# Fitting an antibody Fv to a QdtA cupin domain

A phenylalanine on a strand of the target, met by both antibody chains, is the landmark of this site. The target is the sugar 3,4-ketoisomerase QdtA cupin domain-containing protein from a Nitrososphaerota archaeon. All structures here are computer models, and effects on binding are predicted from them, not measured.

Target: MKKIDLKVILESFDHRGAVYRGDYYKKEHFLLAEIKKGKRRGGHYHNKRVHHHVLSGKIIYKEIPLTKKGNHKKNYKEIKRIMKNGDIVKTPAYAAHLLIAIEGSIIFETSDENKTTINYQKYRDQIEIKKN

Starting Fv: VH: DVQLQESGPSLVKPSQTLSLTCSVTGDSITSGIWSWIRKFPGNRLEYMGFVVVDVIFNYNPSLKSRISITRDTSKNQYYLDLNSVTTEDTATYYCANGPLAYWGQGTLVTVSA VL: DIVLTQSPATLSVTPGNSVSLSCRASQSVGKSLHWYQQKSHESPRLLIKYADELASGIPSRFSGSGSGTDFTLSINSVETEDFGMYFCQQSRSNPMTFGGGTKLEIK

Co-folded model of the target and the binder:
Amino acid sequence: MKKIDLKVILESFDHRGAVYRGDYYKKEHFLLAEIKKGKRRGGHYHNKRVHHHVLSGKIIYKEIPLTKKGNHKKNYKEIKRIMKNGDIVKTPAYAAHLLIAIEGSIIFETSDENKTTINYQKYRDQIEIKKN
Amino acid sequence: DVQLQESGPSLVKPSQTLSLTCSVTGDSITSGIWSWIRKFPGNRLEYMGFVVVDVIFNYNPSLKSRISITRDTSKNQYYLDLNSVTTEDTATYYCANGPLAYWGQGTLVTVSA
Amino acid sequence: DIVLTQSPATLSVTPGNSVSLSCRASQSVGKSLHWYQQKSHESPRLLIKYADELASGIPSRFSGSGSGTDFTLSINSVETEDFGMYFCQQSRSNPMTFGGGTKLEIK
Repeated sequence: MKKIDLKVILESFDHRGAVYRGDYYKKEHFLLAEIKKGKRRGGHYHNKRVHHHVLSGKIIYKEIPLTKKGNHKKNYKEIKRIMKNGDIVKTPAYAAHLLIAIEGSIIFETSDENKTTINYQKYRDQIEIKKN
Repeated sequence: DVQLQESGPSLVKPSQTLSLTCSVTGDSITSGIWSWIRKFPGNRLEYMGFVVVDVIFNYNPSLKSRISITRDTSKNQYYLDLNSVTTEDTATYYCANGPLAYWGQGTLVTVSA
Repeated sequence: DIVLTQSPATLSVTPGNSVSLSCRASQSVGKSLHWYQQKSHESPRLLIKYADELASGIPSRFSGSGSGTDFTLSINSVETEDFGMYFCQQSRSNPMTFGGGTKLEIK
């Protein structure tokens, strides 16, 4: 069986797990991210499409489509999906998204290197942990 | 709380394969990133590599032809195989998570004829 | 590989006094520099992550500073349980590398 040697650097780590970053293919970037059971990632949208691959585990994936100005569309509806090993979601540009780990999970995210990231506060509030 | 514990032989002969086990409790290894580190005599620490999802790994280039990190999710264990050892591979071996925030207690492996 | 040089190699201190330990990188690591404590016959313990963030459960007498190539671990009012080895580690470049350590010992 052929194994893949990923050339990555540690981007961050905290109570949610580690995130590693690397280059995948010309002008494509990737993240390899842990989401510990019950923890959450995302809470933002991008100006570019992003692919989220569940390499291991099980998550709730939530998405809200937005306008290019970051506003809700008329009569918008939150999309909610359960995703598990092998599942992929193509997150559109200007779609706020949130990943919630039902089980400890490994997410592989691919994106254009020129993507921007803008917080979406409704979902950010569900991720942020306040220190006492 | 996550706990890691190394096990395996304390003595290995030159040219053989050094094989170690890390047993993980308090969390599932299925969806984690799992590392090995070693500490040589004289307090020099060396990152060896990690494994995730059985087919993705990151290995220290100094070990690339000799190292294999694998796992068995049914036993909640992951493994180090280091081929063709010499006396220079004598060290205390530690298992740890990906960012090296949680470490096992370490196990001394001596490579000697 | 990024080389991390720690100084001094050994630091003798009387409990109650404060100390600073140095780590210098051969090239910039930004803030991707972490500090570990290792007491005799124990495994390393993460103290500081990303140069200045105190790890969970670590006493506030430990602090870190620096970015780029020059980093400092400070221990305010050293306690007897603080004696042991201290290592820095960078995560900016593959492979991750460690410094050679500073031994903190009782004077």

HC and LC mark the antibody's heavy and light chains, each numbered sequentially. Residues without either label belong to the target. The starting Fv is the first lead.

## 1. HC F57→Y

HC F57, in CDR-H2, lies against K3, I4 and D5 and forms backbone hydrogen bonds with I4 and L6. As far as predicted binding goes, tyrosine here is neutral. It keeps these contacts, and its hydroxyl apparently adds nothing. The lead stands.

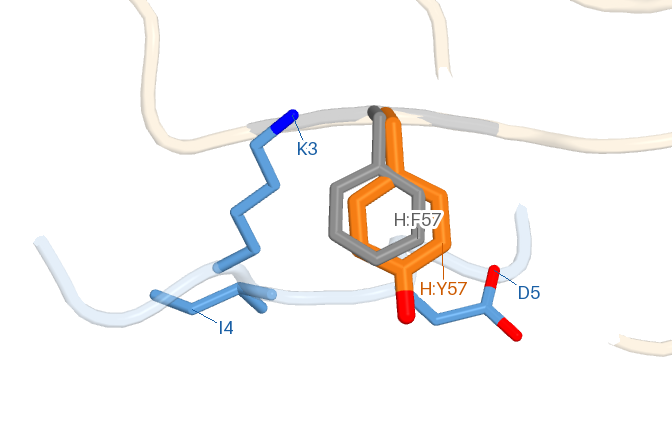
HC F57→Y beside K3, I4 and D5, with the old side chain gray, the new one orange and target residues blue. Each close-up shows one of several predicted models, with close polar atoms joined by dashes; a bond that most other predictions lack is treated as absent in the text.

## 2. HC T30→S

HC T30, in CDR-H1, hydrogen-bonds to S56 through its backbone. I read this mutation as a non-event for predicted binding. Serine keeps the bond, which needs no particular side chain. Threonine stays for now.

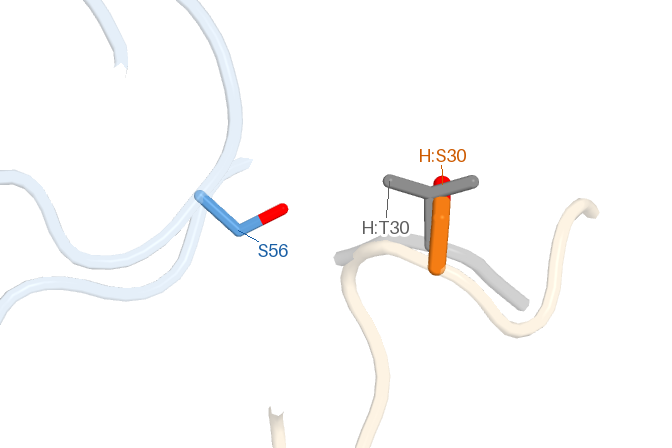
HC T30→S beside S56.

## 3. HC V52→N

HC V52, in CDR-H2, rests against I106. Predicted affinity shows a steep decline from the current lead. The candidate has no reliably modelled binding position, so its contacts cannot be read. A polar amide is probably ill-suited to this hydrophobic spot, and valine stays.

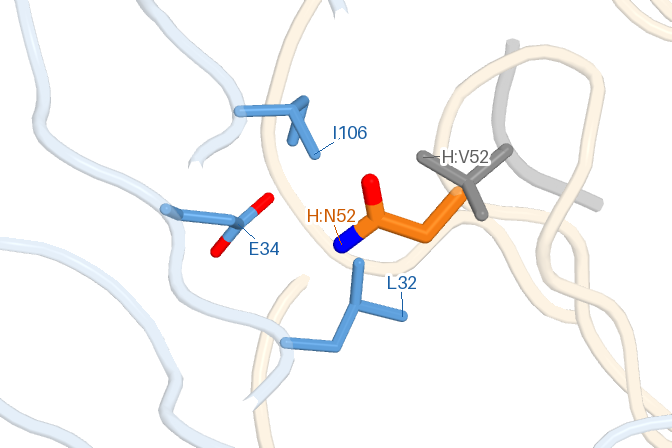
HC V52→N, overlaid on the earlier design's pose, near L32, E34 and I106.

## 4. HC V53→I and HC Y59→L

In CDR-H2, HC V53 contacts L55 and I106, while HC Y59 only grazes D5. The modelled hold on the target is neither tighter nor looser. Isoleucine keeps valine's partners, and leucine touches D5 and makes backbone hydrogen bonds to D5 and K7. Losses at HC I33 and HC V55 may offset these gains. Neither mutation is kept.

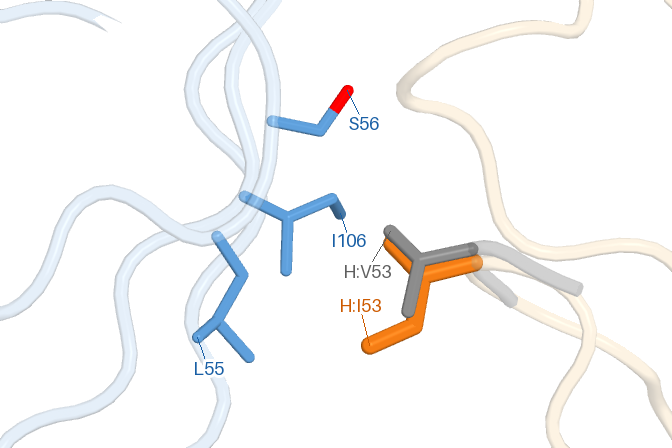
HC V53→I near L55, S56 and I106.

## 5. HC I33→N

HC I33, in CDR-H1, sits against Y20, L32 and E34, with a backbone hydrogen bond to E34. For predicted binding, the mutation is detrimental. Asparagine hydrogen-bonds to Y20 and E34 but packs only against Y20, and HC D27 now lies near the like-charged E34. The polar bonds seem a poor exchange for hydrophobic packing, so isoleucine stays.

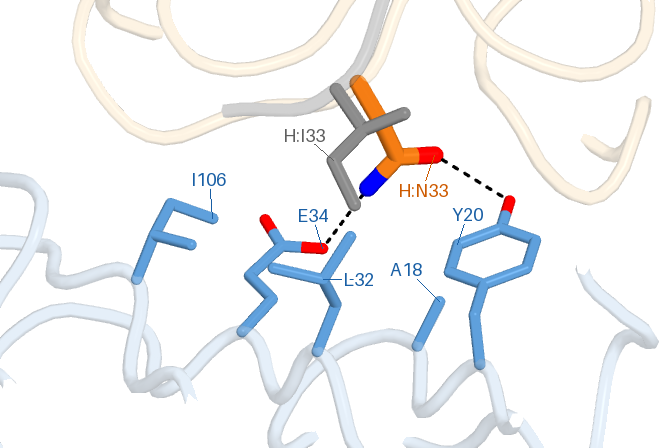
HC I33→N among A18, Y20, L32, E34 and I106.

## 6. HC G98→Y and LC N94→E

HC G98, in CDR-H3, bonds to Y20 through its backbone, and LC N94, in CDR-L3, bonds to the backbone of V8. I count the pair as a large predicted loss for binding. Tyrosine contacts L10 and Y20 but gives up glycine's bond, while glutamate keeps the V8 bond and rests on K7 and V8. HC I33 loses L32 and E34. Added bulk may shift the heavy chain, but neither mutation can be singled out. Both are dropped.

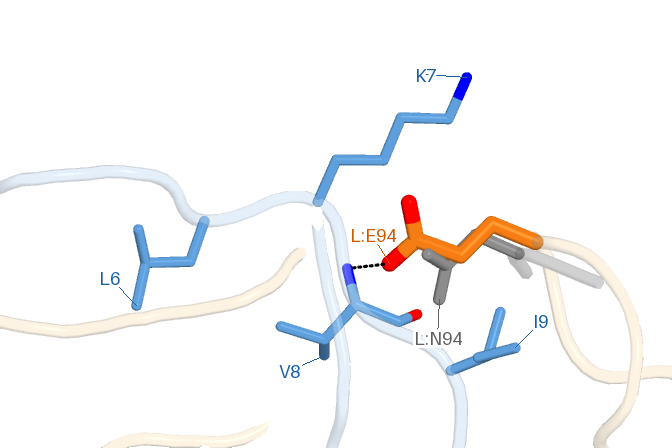
LC N94→E beside L6, K7, V8 and I9.

## 7. LC K49→R

Framework residue LC K49 lies against F13 and hydrogen-bonds to its backbone. Predicted affinity declines from the current lead. Arginine keeps the charge but only brushes F13 and D14, suggesting that its broader tip cannot reproduce lysine's fit. Lysine stays.

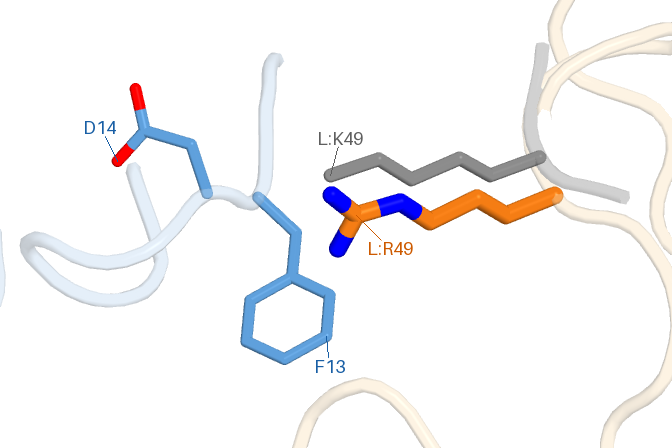
LC K49→R near F13 and D14.

## 8. HC I33→Q

This candidate places a longer amide where HC I33 meets Y20, L32 and E34. The modelled hold is much looser. Glutamine touches and hydrogen-bonds to Y20 but loses L32 and E34, and the bonds from HC G98 to Y20 and HC V55 to I4 disappear. Both amides thus point to a need for nonpolar packing here. The lead is unchanged.

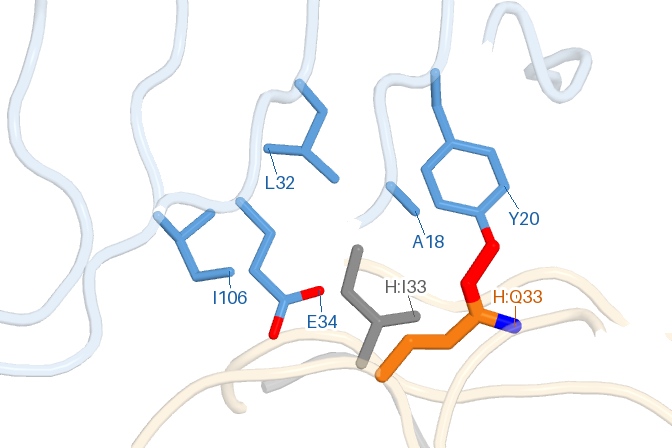
HC I33→Q among A18, Y20, L32, E34 and I106.

## 9. LC K49→L

Leucine replaces the lysine that both packs against F13 and bonds to its backbone. As far as predicted binding goes, this is detrimental. Leucine touches F13 but cannot donate the bond. HC A101 gains contact with F13, while LC L46 and LC Y50 lose theirs. Lysine stays, probably favored over both replacements because it packs and bonds at once.

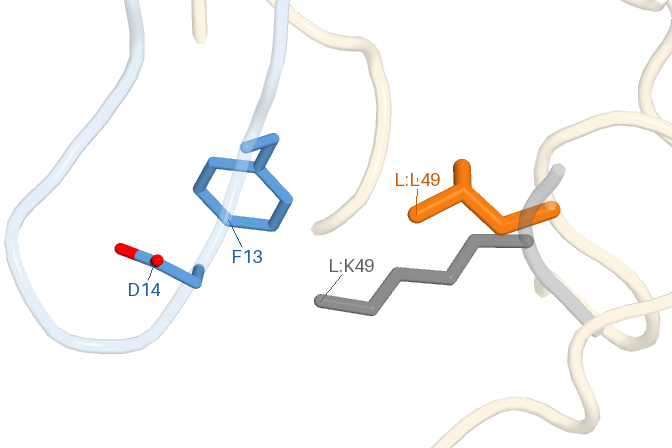
LC K49→L near F13 and D14.

## 10. HC V55→E and LC Y50→N

HC V55, in CDR-H2, touches M1 and pairs backbones with I4. LC Y50, in CDR-L2, contacts S12 and F13 and bonds to the backbones of E11 and S12. I see the pair as a non-event for predicted binding. Glutamate preserves valine's contacts, asparagine makes no lasting ones, and HC V52 gains L32. The contacts do not explain why losing tyrosine is tolerated. Neither mutation is kept.

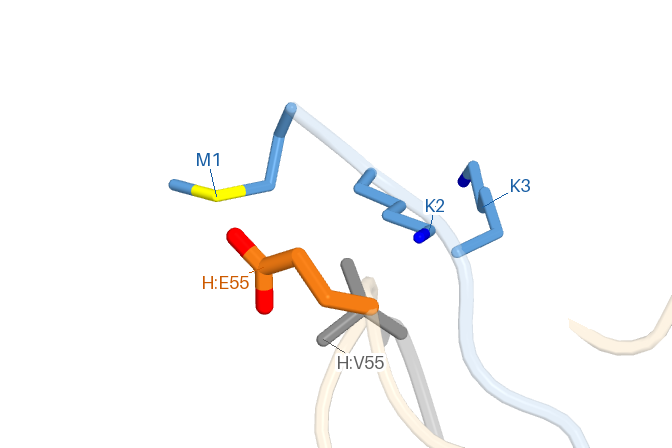
HC V55→E near M1, K2 and K3.

## 11. HC V53→W and LC H34→F

HC V53 rests on L55 and I106, and LC H34, in CDR-L1, skims F13. Predicted affinity falls below that of the current lead. Tryptophan touches L55 and bonds to its backbone but loses I106, while phenylalanine hardly reaches L10. HC P99 loses L10, and LC L46 loses F13. Either ring might disturb the fit, and both are discarded.

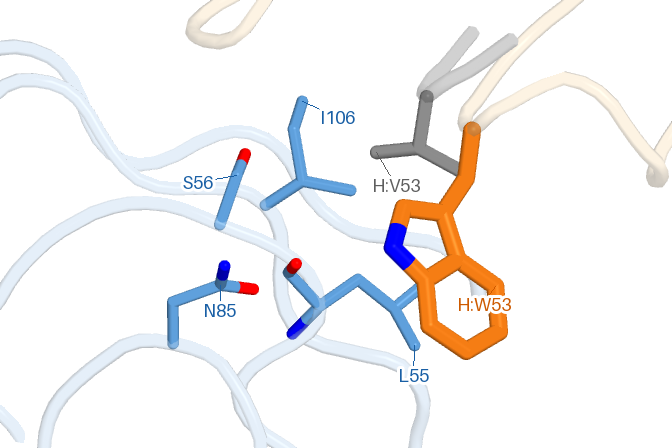
HC V53→W near L55, S56, N85 and I106.

## 12. HC N58→L

HC N58, in CDR-H2, hydrogen-bonds to the backbone of L6. With leucine, the modelled hold is looser. The new side chain only grazes D5, L6 and V8, and its inability to hydrogen-bond is the likely cost. The mutation is dropped.

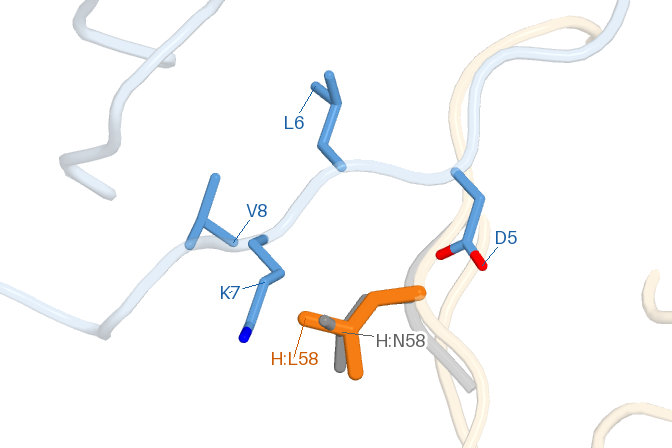
HC N58→L beside D5, L6, K7 and V8.

## 13. HC T30→S and HC G32→S

In CDR-H1, HC T30 makes its backbone bond to S56, and HC G32 scarcely touches E34 and I106. For predicted binding, the pair is beneficial. HC S30 keeps its bond, and HC S32 adds one to K36. HC V52 gains L32 and HC N58 bonds to D5, although HC F50 and HC G98 lose Y20. Since HC T30→S alone is neutral, the new K36 bond is a plausible cause, but HC G32→S is not tested separately. Both mutations enter the current lead.

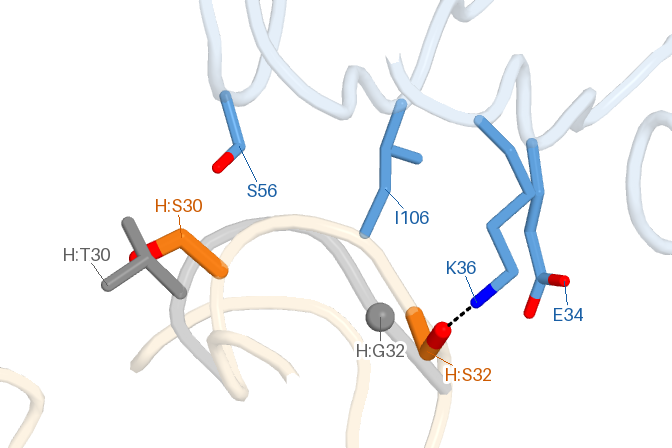
HC T30→S and HC G32→S near E34, K36, S56 and I106.

## 14. HC N58→S

In the current lead, HC N58 bonds to D5 and the L6 backbone and packs against L6. I read this mutation as a predicted gain for binding. Serine keeps both L6 interactions, and the HC Y59 backbone now bonds to D5. HC F50 and HC G98 recover Y20, though LC N94 loses its bond to V8. Unlike leucine, serine can still hydrogen-bond, and its small size may let its neighbors settle. It is carried forward.

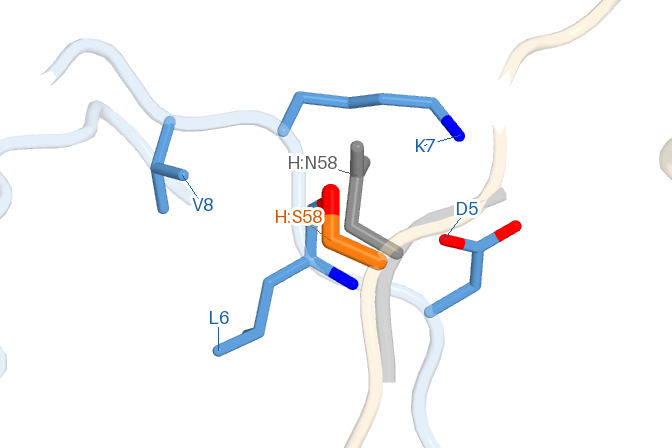
HC N58→S beside D5, L6, K7 and V8.

## The resulting design

The best design carries HC T30→S, HC G32→S and HC N58→S. It has a confidently modelled interface and is predicted to bind better than the starting Fv.

Final Fv: VH: DVQLQESGPSLVKPSQTLSLTCSVTGDSISSSIWSWIRKFPGNRLEYMGFVVVDVIFSYNPSLKSRISITRDTSKNQYYLDLNSVTTEDTATYYCANGPLAYWGQGTLVTVSA VL: DIVLTQSPATLSVTPGNSVSLSCRASQSVGKSLHWYQQKSHESPRLLIKYADELASGIPSRFSGSGSGTDFTLSINSVETEDFGMYFCQQSRSNPMTFGGGTKLEIK

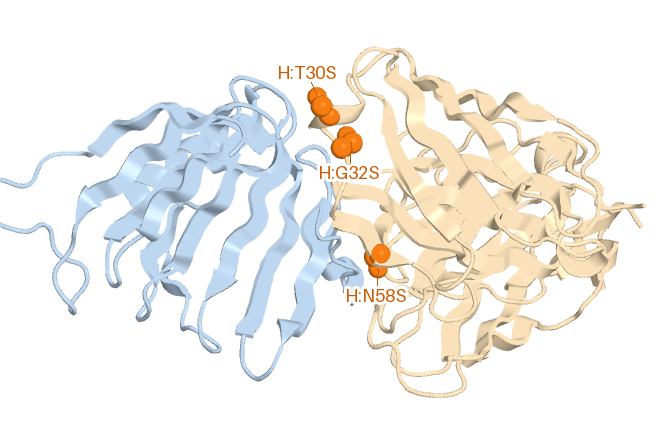
The whole final complex, with the target pale blue, the binder pale orange and side chains that differ from the start as orange spheres.

## What the target asks of a binder

Along the target's N-terminal stretch, the predictions favor backbone pairing of HC V55 and HC F57 with I4 and L6, plus a small hydrogen-bonding side chain at HC 58. Either phenylalanine or tyrosine serves at HC 57.

Over Y20, L32, L55 and I106, they favor branched hydrophobic residues at HC 33, 52 and 53. Nearby, K36 takes a hydrogen bond from HC S32 and a salt bridge from HC D27. Around F13, they favor lysine at LC 49, with HC P99 and LC L46 packing alongside.

The predictions disfavor amides at HC 33 and 52, leucine at HC 58, and arginine or leucine at LC 49. Large rings at HC 53, HC 98 and LC 34 deserve caution, though each is tested only with a second mutation.